# A nanobody against a putative quinol monooxygenase from Phaeobacter

The target is a putative quinol monooxygenase from Phaeobacter, possibly a single domain of the protein.

Target sequence: MQEAIIVTIKPIRETREAIISMLKEMIRKTQDFPGCLTARFLDSQDRKELVIFQVWDSSEALEAYLTWRAERGDFMQINDYIEEEQVFRTYSVLV

The starting binder is a 113-residue nanobody: QVQLVESGGGLVQPGRSLRLSCAASGYTSSLIIMAWYRQAPGKQRELVASILISGYTKYADSVKGRFTISRDNGKNTVYLQMNSLKPEDTAVYYCNVVLENYWGQGTQVTVSS

The two are predicted to dock like this:
Amino acid sequence: MQEAIIVTIKPIRETREAIISMLKEMIRKTQDFPGCLTARFLDSQDRKELVIFQVWDSSEALEAYLTWRAERGDFMQINDYIEEEQVFRTYSVLV
Amino acid sequence: QVQLVESGGGLVQPGRSLRLSCAASGYTSSLIIMAWYRQAPGKQRELVASILISGYTKYADSVKGRFTISRDNGKNTVYLQMNSLKPEDTAVYYCNVVLENYWGQGTQVTVSS
Repeated sequence: MQEAIIVTIKPIRETREAIISMLKEMIRKTQDFPGCLTARFLDSQDRKELVIFQVWDSSEALEAYLTWRAERGDFMQINDYIEEEQVFRTYSVLV
Repeated sequence: QVQLVESGGGLVQPGRSLRLSCAASGYTSSLIIMAWYRQAPGKQRELVASILISGYTKYADSVKGRFTISRDNGKNTVYLQMNSLKPEDTAVYYCNVVLENYWGQGTQVTVSS
């Protein structure tokens, strides 16, 4: 069963370009991680919200990826660039 | 925004058991990875156990076979069943939602005769 994850980020205005650059590099690595079917990085129209959208071939693959990121501390390094906590939401893919 | 409330700590004799609970509220995240950490006086905070939303668990070597982490996904409550407690388990135990980087205030566990 394919699994999707949506990560919502509210960047600090003054360092927005820095966090975008950091996340672009991270998402390029995500696209090559085993089981990743797609990984996209999105900006809201008012530029106050960034969204990471990923689809994985299984929940096991997604969880392996997230565990890998957590053990490396990769998402923690962006904490100084965001206004509030990242929001992580998972979904089963229906179509 | 996420609030974590730990409970279940206390003073117990070596060899006894305790069960810790951590209830999460105020979340909009799926809380994919939840964990228990502990910190003894004069030591660094260390991972005790973690549990994924799938139910997959990891344990520190020092607690394997004695501690069991579990979660109720319907309520996003995580538990730590602590059996065969030893004096070296004495610490403040913290609940953590790993990806969101929120921490509870901690609950004291003291194992002493």

Both chains are numbered sequentially, without an antibody numbering scheme. The site on the target combines a helical surface, running from Ser59 to Met76, with strand and loop residues including Glu3 and Glu85 to Thr90. Glutamates lie among the hydrophobic side chains of Leu66, Phe75 and Phe88. Initially, the binder's CDR1 meets the strand around Phe88, CDR2 meets Glu63 and Glu71, and CDR3 reaches Leu66, Phe88, Met76 and Glu85.

All structures and changes in binding described here are computed, and none is measured. Each round introduces mutations into the incumbent, the best binder so far, and compares the result with it.

## The helical face and the neighbouring strand

Round 1 combines Ile33Leu, Ser54Asn and Leu99Val, and scores far above the starting design. In CDR1, Leu33 keeps the contact with target Leu66 and adds Glu63. In CDR3, the shorter Val99 retains target Leu66 and Phe88 while gaining Phe75. In CDR2, Asn54 exchanges hydrogen bonds to target Glu63 for bonds to Glu3 and Ser59, and binder Ser50 takes up Glu63. Binder Ser29 and Ser30 lose hydrogen bonds to the target's Phe88 backbone. A closer fit against the helices may outweigh that loss, although no single mutation can be credited. All three are carried forward.

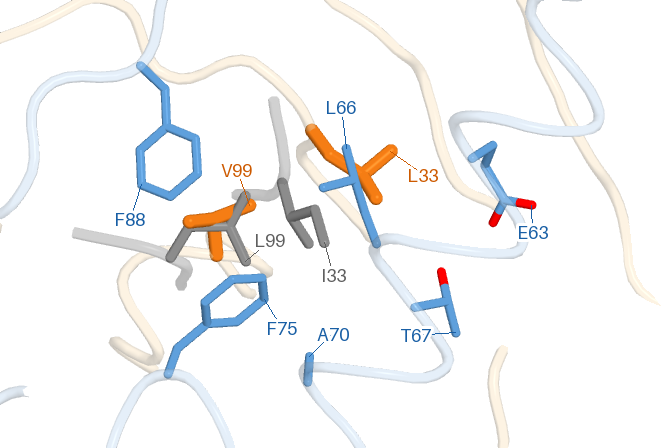
Leu99Val and Ile33Leu near target Glu63, Leu66, Phe75 and Phe88, with old side chains gray, new ones orange and target residues blue. In every panel, a dashed line is a polar contact in that particular model; the discussion ignores those that don't recur across predictions.

In round 2, Ser29Ile with Tyr56Ser scores far below the incumbent, and no reliable complex is predicted. In the incumbent, Ser29 rests against target Val87, and Tyr56 covers Ser59, Glu60 and Glu63. Losing that broad ring or crowding the strand with isoleucine could be responsible.

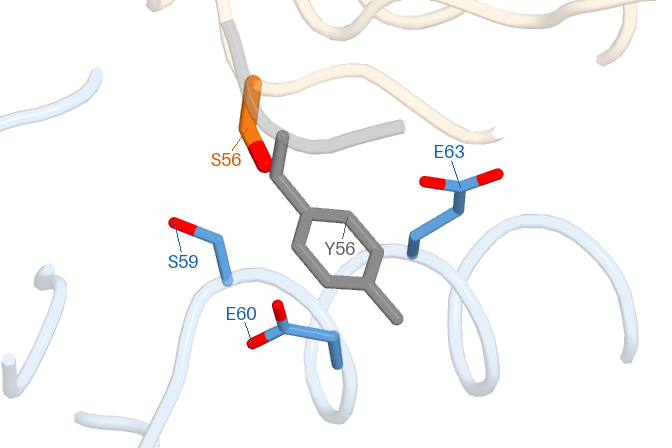
Tyr56Ser beside target Ser59, Glu60 and Glu63.

Round 3 pairs Leu52Gln with Asn54Leu and also scores far below, leaving the binder's placement uncertain. The pair makes a nonpolar contact with target Ser59 and Glu63 polar, while removing the amide that bonds to Glu3 and Ser59. Each side chain plausibly ends up with the opposite chemistry to the one its position needs.

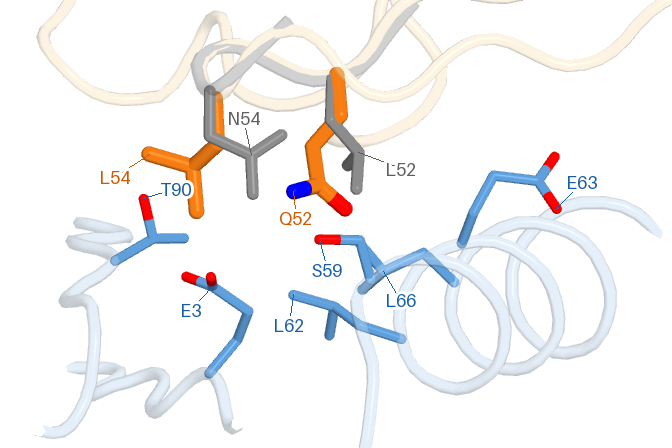
Asn54Leu and Leu52Gln laid onto the earlier pose, near target Glu3, Ser59 and Glu63.

Asn54Gln and Val99Phe, in round 4, score far below the incumbent. Gln54 still bonds to target Glu3 but loses Ser59. Phe99 keeps the valine's hydrophobic partners and reaches target Arg69, and other binder residues gain contact with Phe88, yet binder Ser50 releases Glu63. The larger side chains may shift CDR2 on the helix, so added contact need not improve predicted binding.

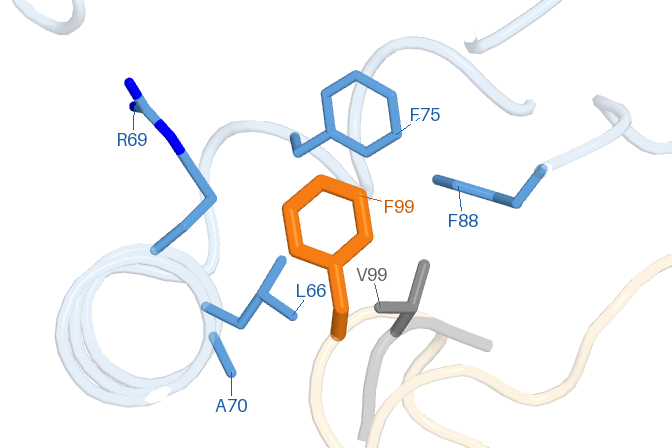
Val99Phe among target Leu66, Arg69, Phe75 and Phe88.

With Ile32Trp and Asn54Thr, round 5 scores far below and yields no dependable pose. Ile32 sits against target Leu66, Phe88 and Thr90, where an indole may not fit, and threonine may be too short to reproduce the hydrogen bonds of Asn54.

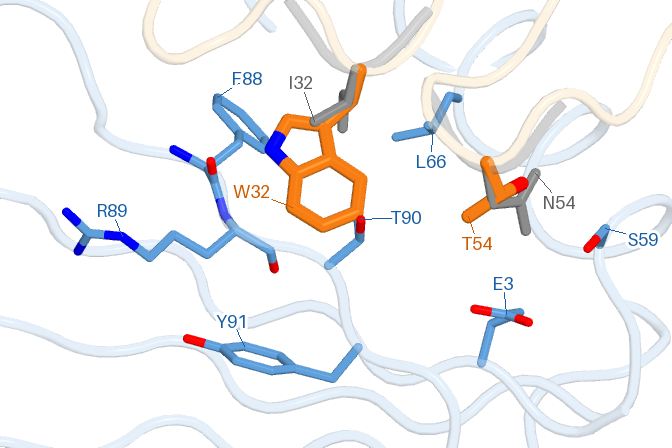
Ile32Trp and Asn54Thr laid onto the earlier pose, near target Glu3, Ser59, Leu66, Phe88 and Thr90.

Round 6 introduces Ser29Met, Leu52Phe and Val99Ile, which together score far below the incumbent. Each enlarges a side chain already in contact, facing target Val87, Glu63 and Phe75 respectively. Crowding is a reasonable guess, but the predicted complex is too uncertain to locate it.

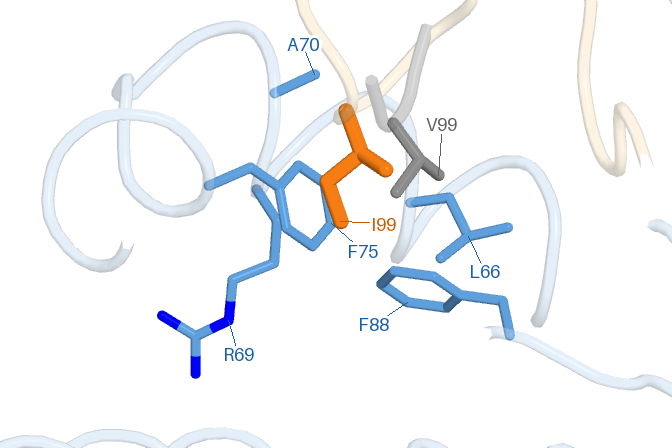
Val99Ile laid onto the earlier pose, among target Leu66, Phe75 and Phe88.

## CDR2 and the surface around target Glu63

Round 7, comprising Ser29Asp, Ser50His and Ile53Thr, scores far below, with no settled binding mode. Histidine replaces the small hydroxyl that bonds to target Glu63, and aspartate brings negative charge to an acidic site. Ile53 only grazes target Thr90, so its contacts say little about the effect of threonine.

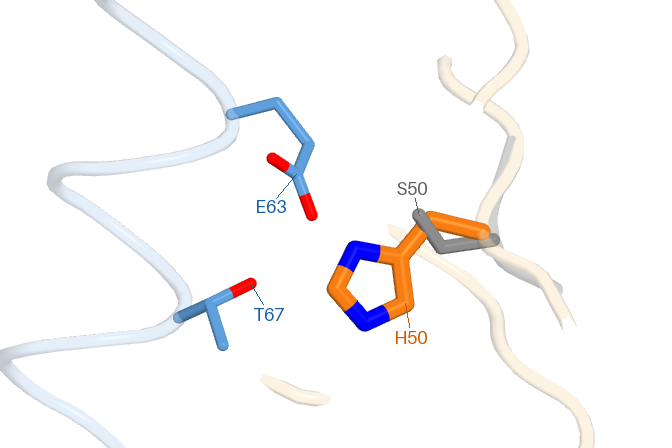
Ser50His laid onto the earlier pose, beside target Glu63 and Thr67.

In round 8, Ser50Tyr and Val98Met score far below the incumbent and cannot be placed with confidence. Tyrosine keeps a hydroxyl but carries it much farther out than the serine that meets target Glu63. Val98 only skims target Leu66, Thr67, Ala70 and Phe75, which need not mean there is room for methionine.

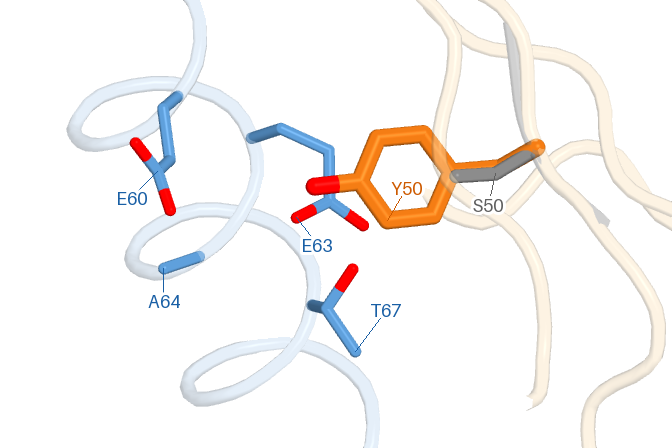
Ser50Tyr laid onto the earlier pose, near target Glu60, Glu63 and Thr67.

Round 9 brings Tyr56His and Glu100Ala, and scores above the incumbent. The smaller His56 ring remains against target Ser59 and Glu60 but leaves Glu63. Glu100 has no stable partner, and its replacement just brushes target Glu85, so removing the charge may relieve repulsion. In CDR1, Thr28 now bonds to target Glu85, and Ser29 to the backbone of Gln86 and Phe88. Meanwhile binder Ile32 loses target Leu66, and Asn54 loses its bond to Glu3. The contributions of the two mutations cannot be separated, and both enter the new incumbent.

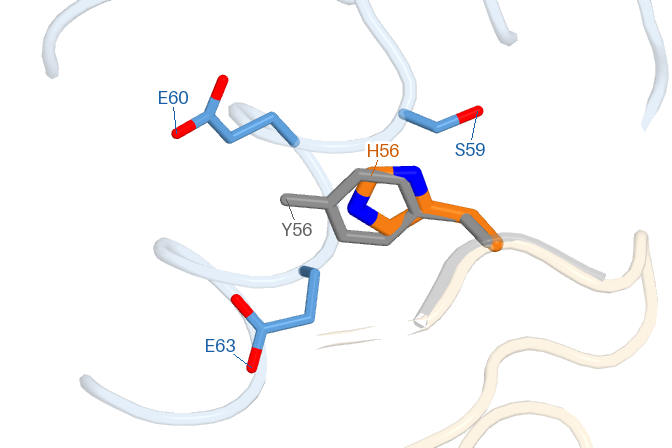
Tyr56His beside target Ser59, Glu60 and Glu63.

## The CDR loops between strand and helices

Ser29Glu with Leu33Trp scores far below this incumbent in round 10, without a credible pose. Glutamate puts a long, charged side chain where serine lies close to the target backbone. Tryptophan may also overfill the space that Leu33 occupies against target Glu63 and Leu66.

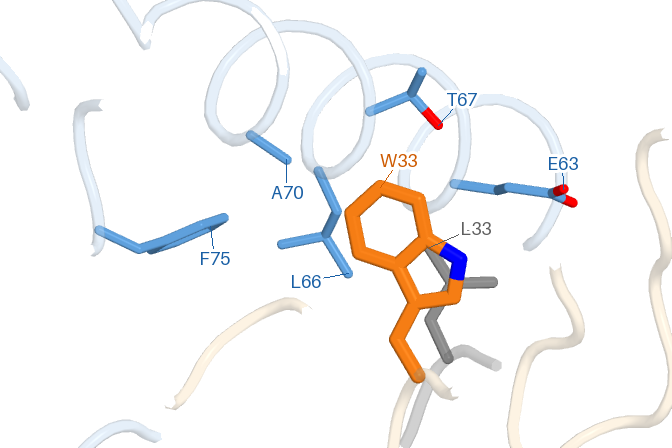
Leu33Trp near target Glu63, Leu66 and Phe75.

Round 11 tests Tyr27Asn and Leu52Asn, which score far below. Asn27 gains a hydrogen bond to target Glu85 where tyrosine has no steady contact, but Asn52 retains only a faint touch on Ser59 and Glu63. Binder Thr28, Ser29 and Asn54 lose their bonds to target Glu85, Phe88 and Ser59 respectively. The new bond appears to come at the expense of established ones.

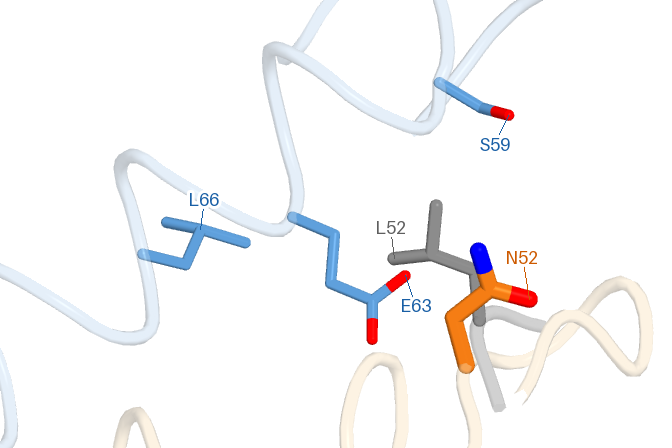
Leu52Asn beside target Ser59, Glu63 and Leu66.

In round 12, Leu52Lys, Asn54Thr and Asn101Trp score far below the incumbent, and the docking is unresolved. Lysine might seem suited to target Glu63, but it replaces a branched, nonpolar contact. The variant also loses the amide that bonds to target Ser59 and puts a bulky ring at the contact with Met76, so the cause remains ambiguous.

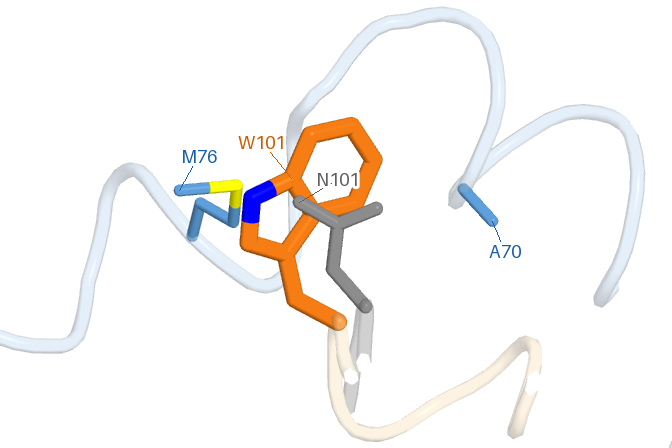
Asn101Trp laid onto the earlier pose, near target Ala70 and Met76.

Ser50Trp and Val98Tyr make up round 13 and score far below, again with no trustworthy complex. Tryptophan removes the hydroxyl directed at target Glu63, and tyrosine adds bulk near Leu66. As in round 8, these positions seem unable to accommodate enlargement together.

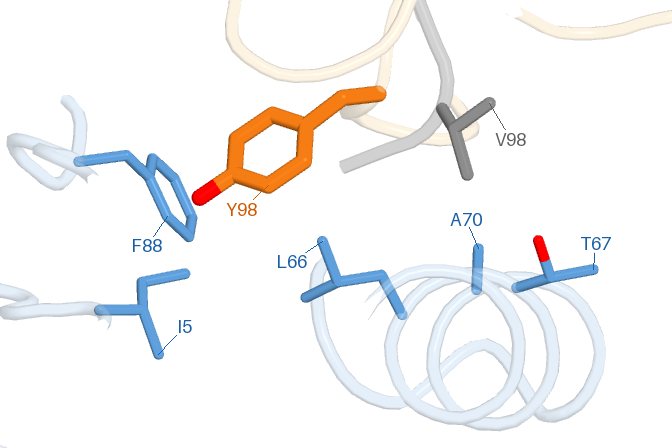
Val98Tyr laid onto the earlier pose, near target Leu66, Thr67, Ala70 and Phe88.

## The acidic residues and their CDR partners

Round 14 combines Thr28Arg, Ile53Leu and Lys58Arg, and scores about level with the incumbent, which is retained. Arg28 turns the hydrogen bond to target Glu85 into a salt bridge. Lys58 by now forms a salt bridge with target Glu63, which Arg58 loses while staying in contact. Leu53, like isoleucine, scarcely meets target Thr90. The gain and loss may cancel.

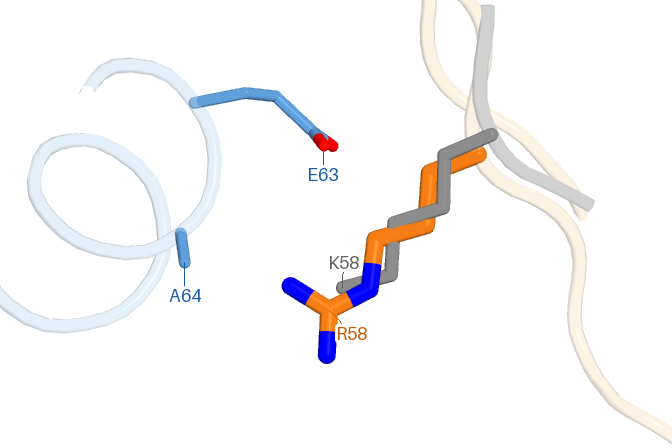
Lys58Arg beside target Glu63 and Ala64.

In round 15, Leu52Asn with Asn54Asp scores far below, and no clear pose emerges. Besides giving up the leucine contact, the variant replaces the amide at target Ser59 with a carboxylate, which the nearby Glu3 and Glu63 would be expected to repel.

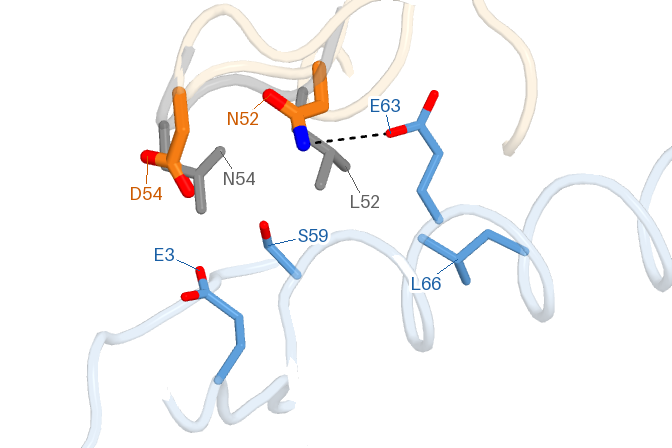
Leu52Asn and Asn54Asp near target Glu3, Ser59 and Glu63.

Leu33Phe, Leu52Asp and Ile53Asp score far below the incumbent in round 16, with the binder's position poorly defined. Both leucines that rest on target Glu63 are replaced, and the aspartates bring negative charge toward it. Repulsion and crowding by phenylalanine are both plausible.

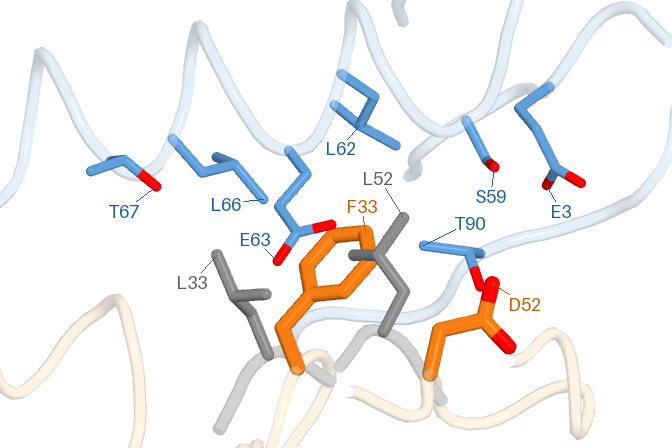
Leu33Phe and Leu52Asp near target Glu3, Glu63 and Leu66.

Round 17 pairs Ile53Trp with Asn54Leu, scoring far below and giving no convincing complex. The leucine side chain cannot hydrogen-bond to target Ser59, and tryptophan may be too large beside Thr90.

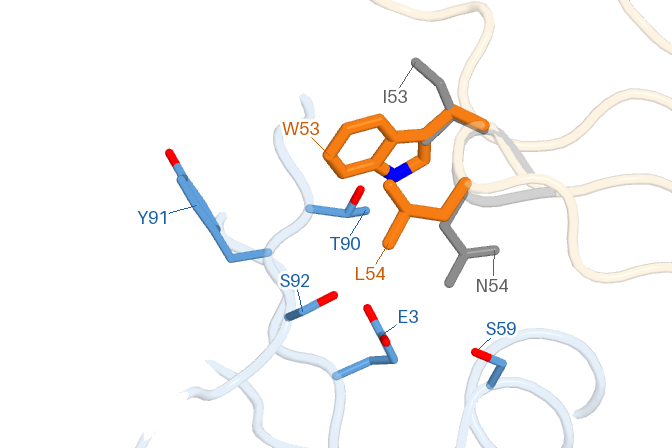
Asn54Leu and Ile53Trp laid onto the earlier pose, near target Glu3, Ser59 and Thr90.

In round 18, Ser30Thr, Leu52Arg and Val99Ser score far below the incumbent, with no reliable orientation. Ser30 makes only marginal contact with the target. The likelier costs are the loss of nonpolar surface against target Leu66, Phe75 and Phe88, and a long, charged side chain in place of Leu52.

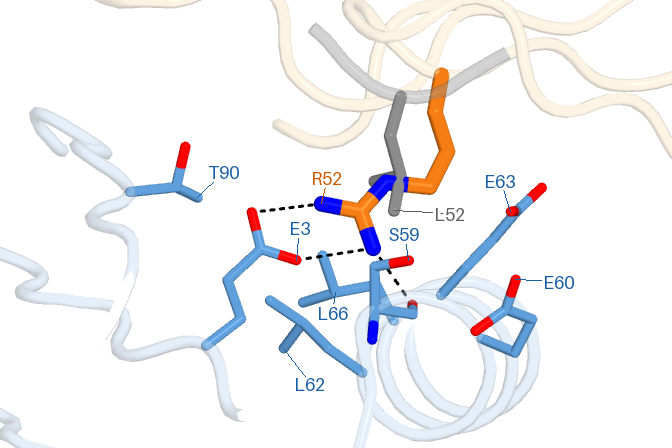
Leu52Arg near target Ser59, Glu60 and Glu63.

## What the target asks of a binder

The best design is that of round 9, carrying Ile33Leu, Ser54Asn, Tyr56His, Leu99Val and Glu100Ala. It scores far above the start, and its interface is predicted with confidence.

Its sequence: QVQLVESGGGLVQPGRSLRLSCAASGYTSSLILMAWYRQAPGKQRELVASILINGHTKYADSVKGRFTISRDNGKNTVYLQMNSLKPEDTAVYYCNVVVANYWGQGTQVTVSS

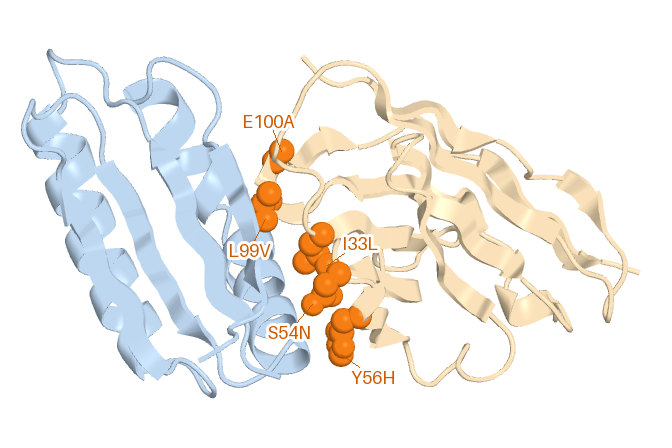
The final complex, with the target pale blue, the binder pale orange and side chains that differ from the start as orange spheres.

Because mutations always come in groups, preferences at individual positions are inferences. The predictions favor moderately sized aliphatic side chains at the centre: binder Val99 against target Leu66, Phe75 and Phe88, Ile32 against Phe88 and Thr90, Leu33 against Glu63 and Leu66, and Leu52 against Ser59 and Glu63.

Around these, they favor compact polar groups, with binder Ser29 at the strand backbone, Ser50 at target Glu63 and Asn54 at Ser59. The binder's His56 ring covers target Ser59 and Glu60, Lys58 pairs with Glu63, Asn101 touches Met76, and Thr28 and Tyr102 bond to Glu85. Binder position 100 appears better left uncharged.

The predictions disfavor added negative charge near the target's glutamates, extra bulk at binder positions 29, 32, 50 and 98, and aromatic rings at 33 and 99. Every variant that replaces Leu52 or Asn54 scores far below its incumbent, so both are best preserved.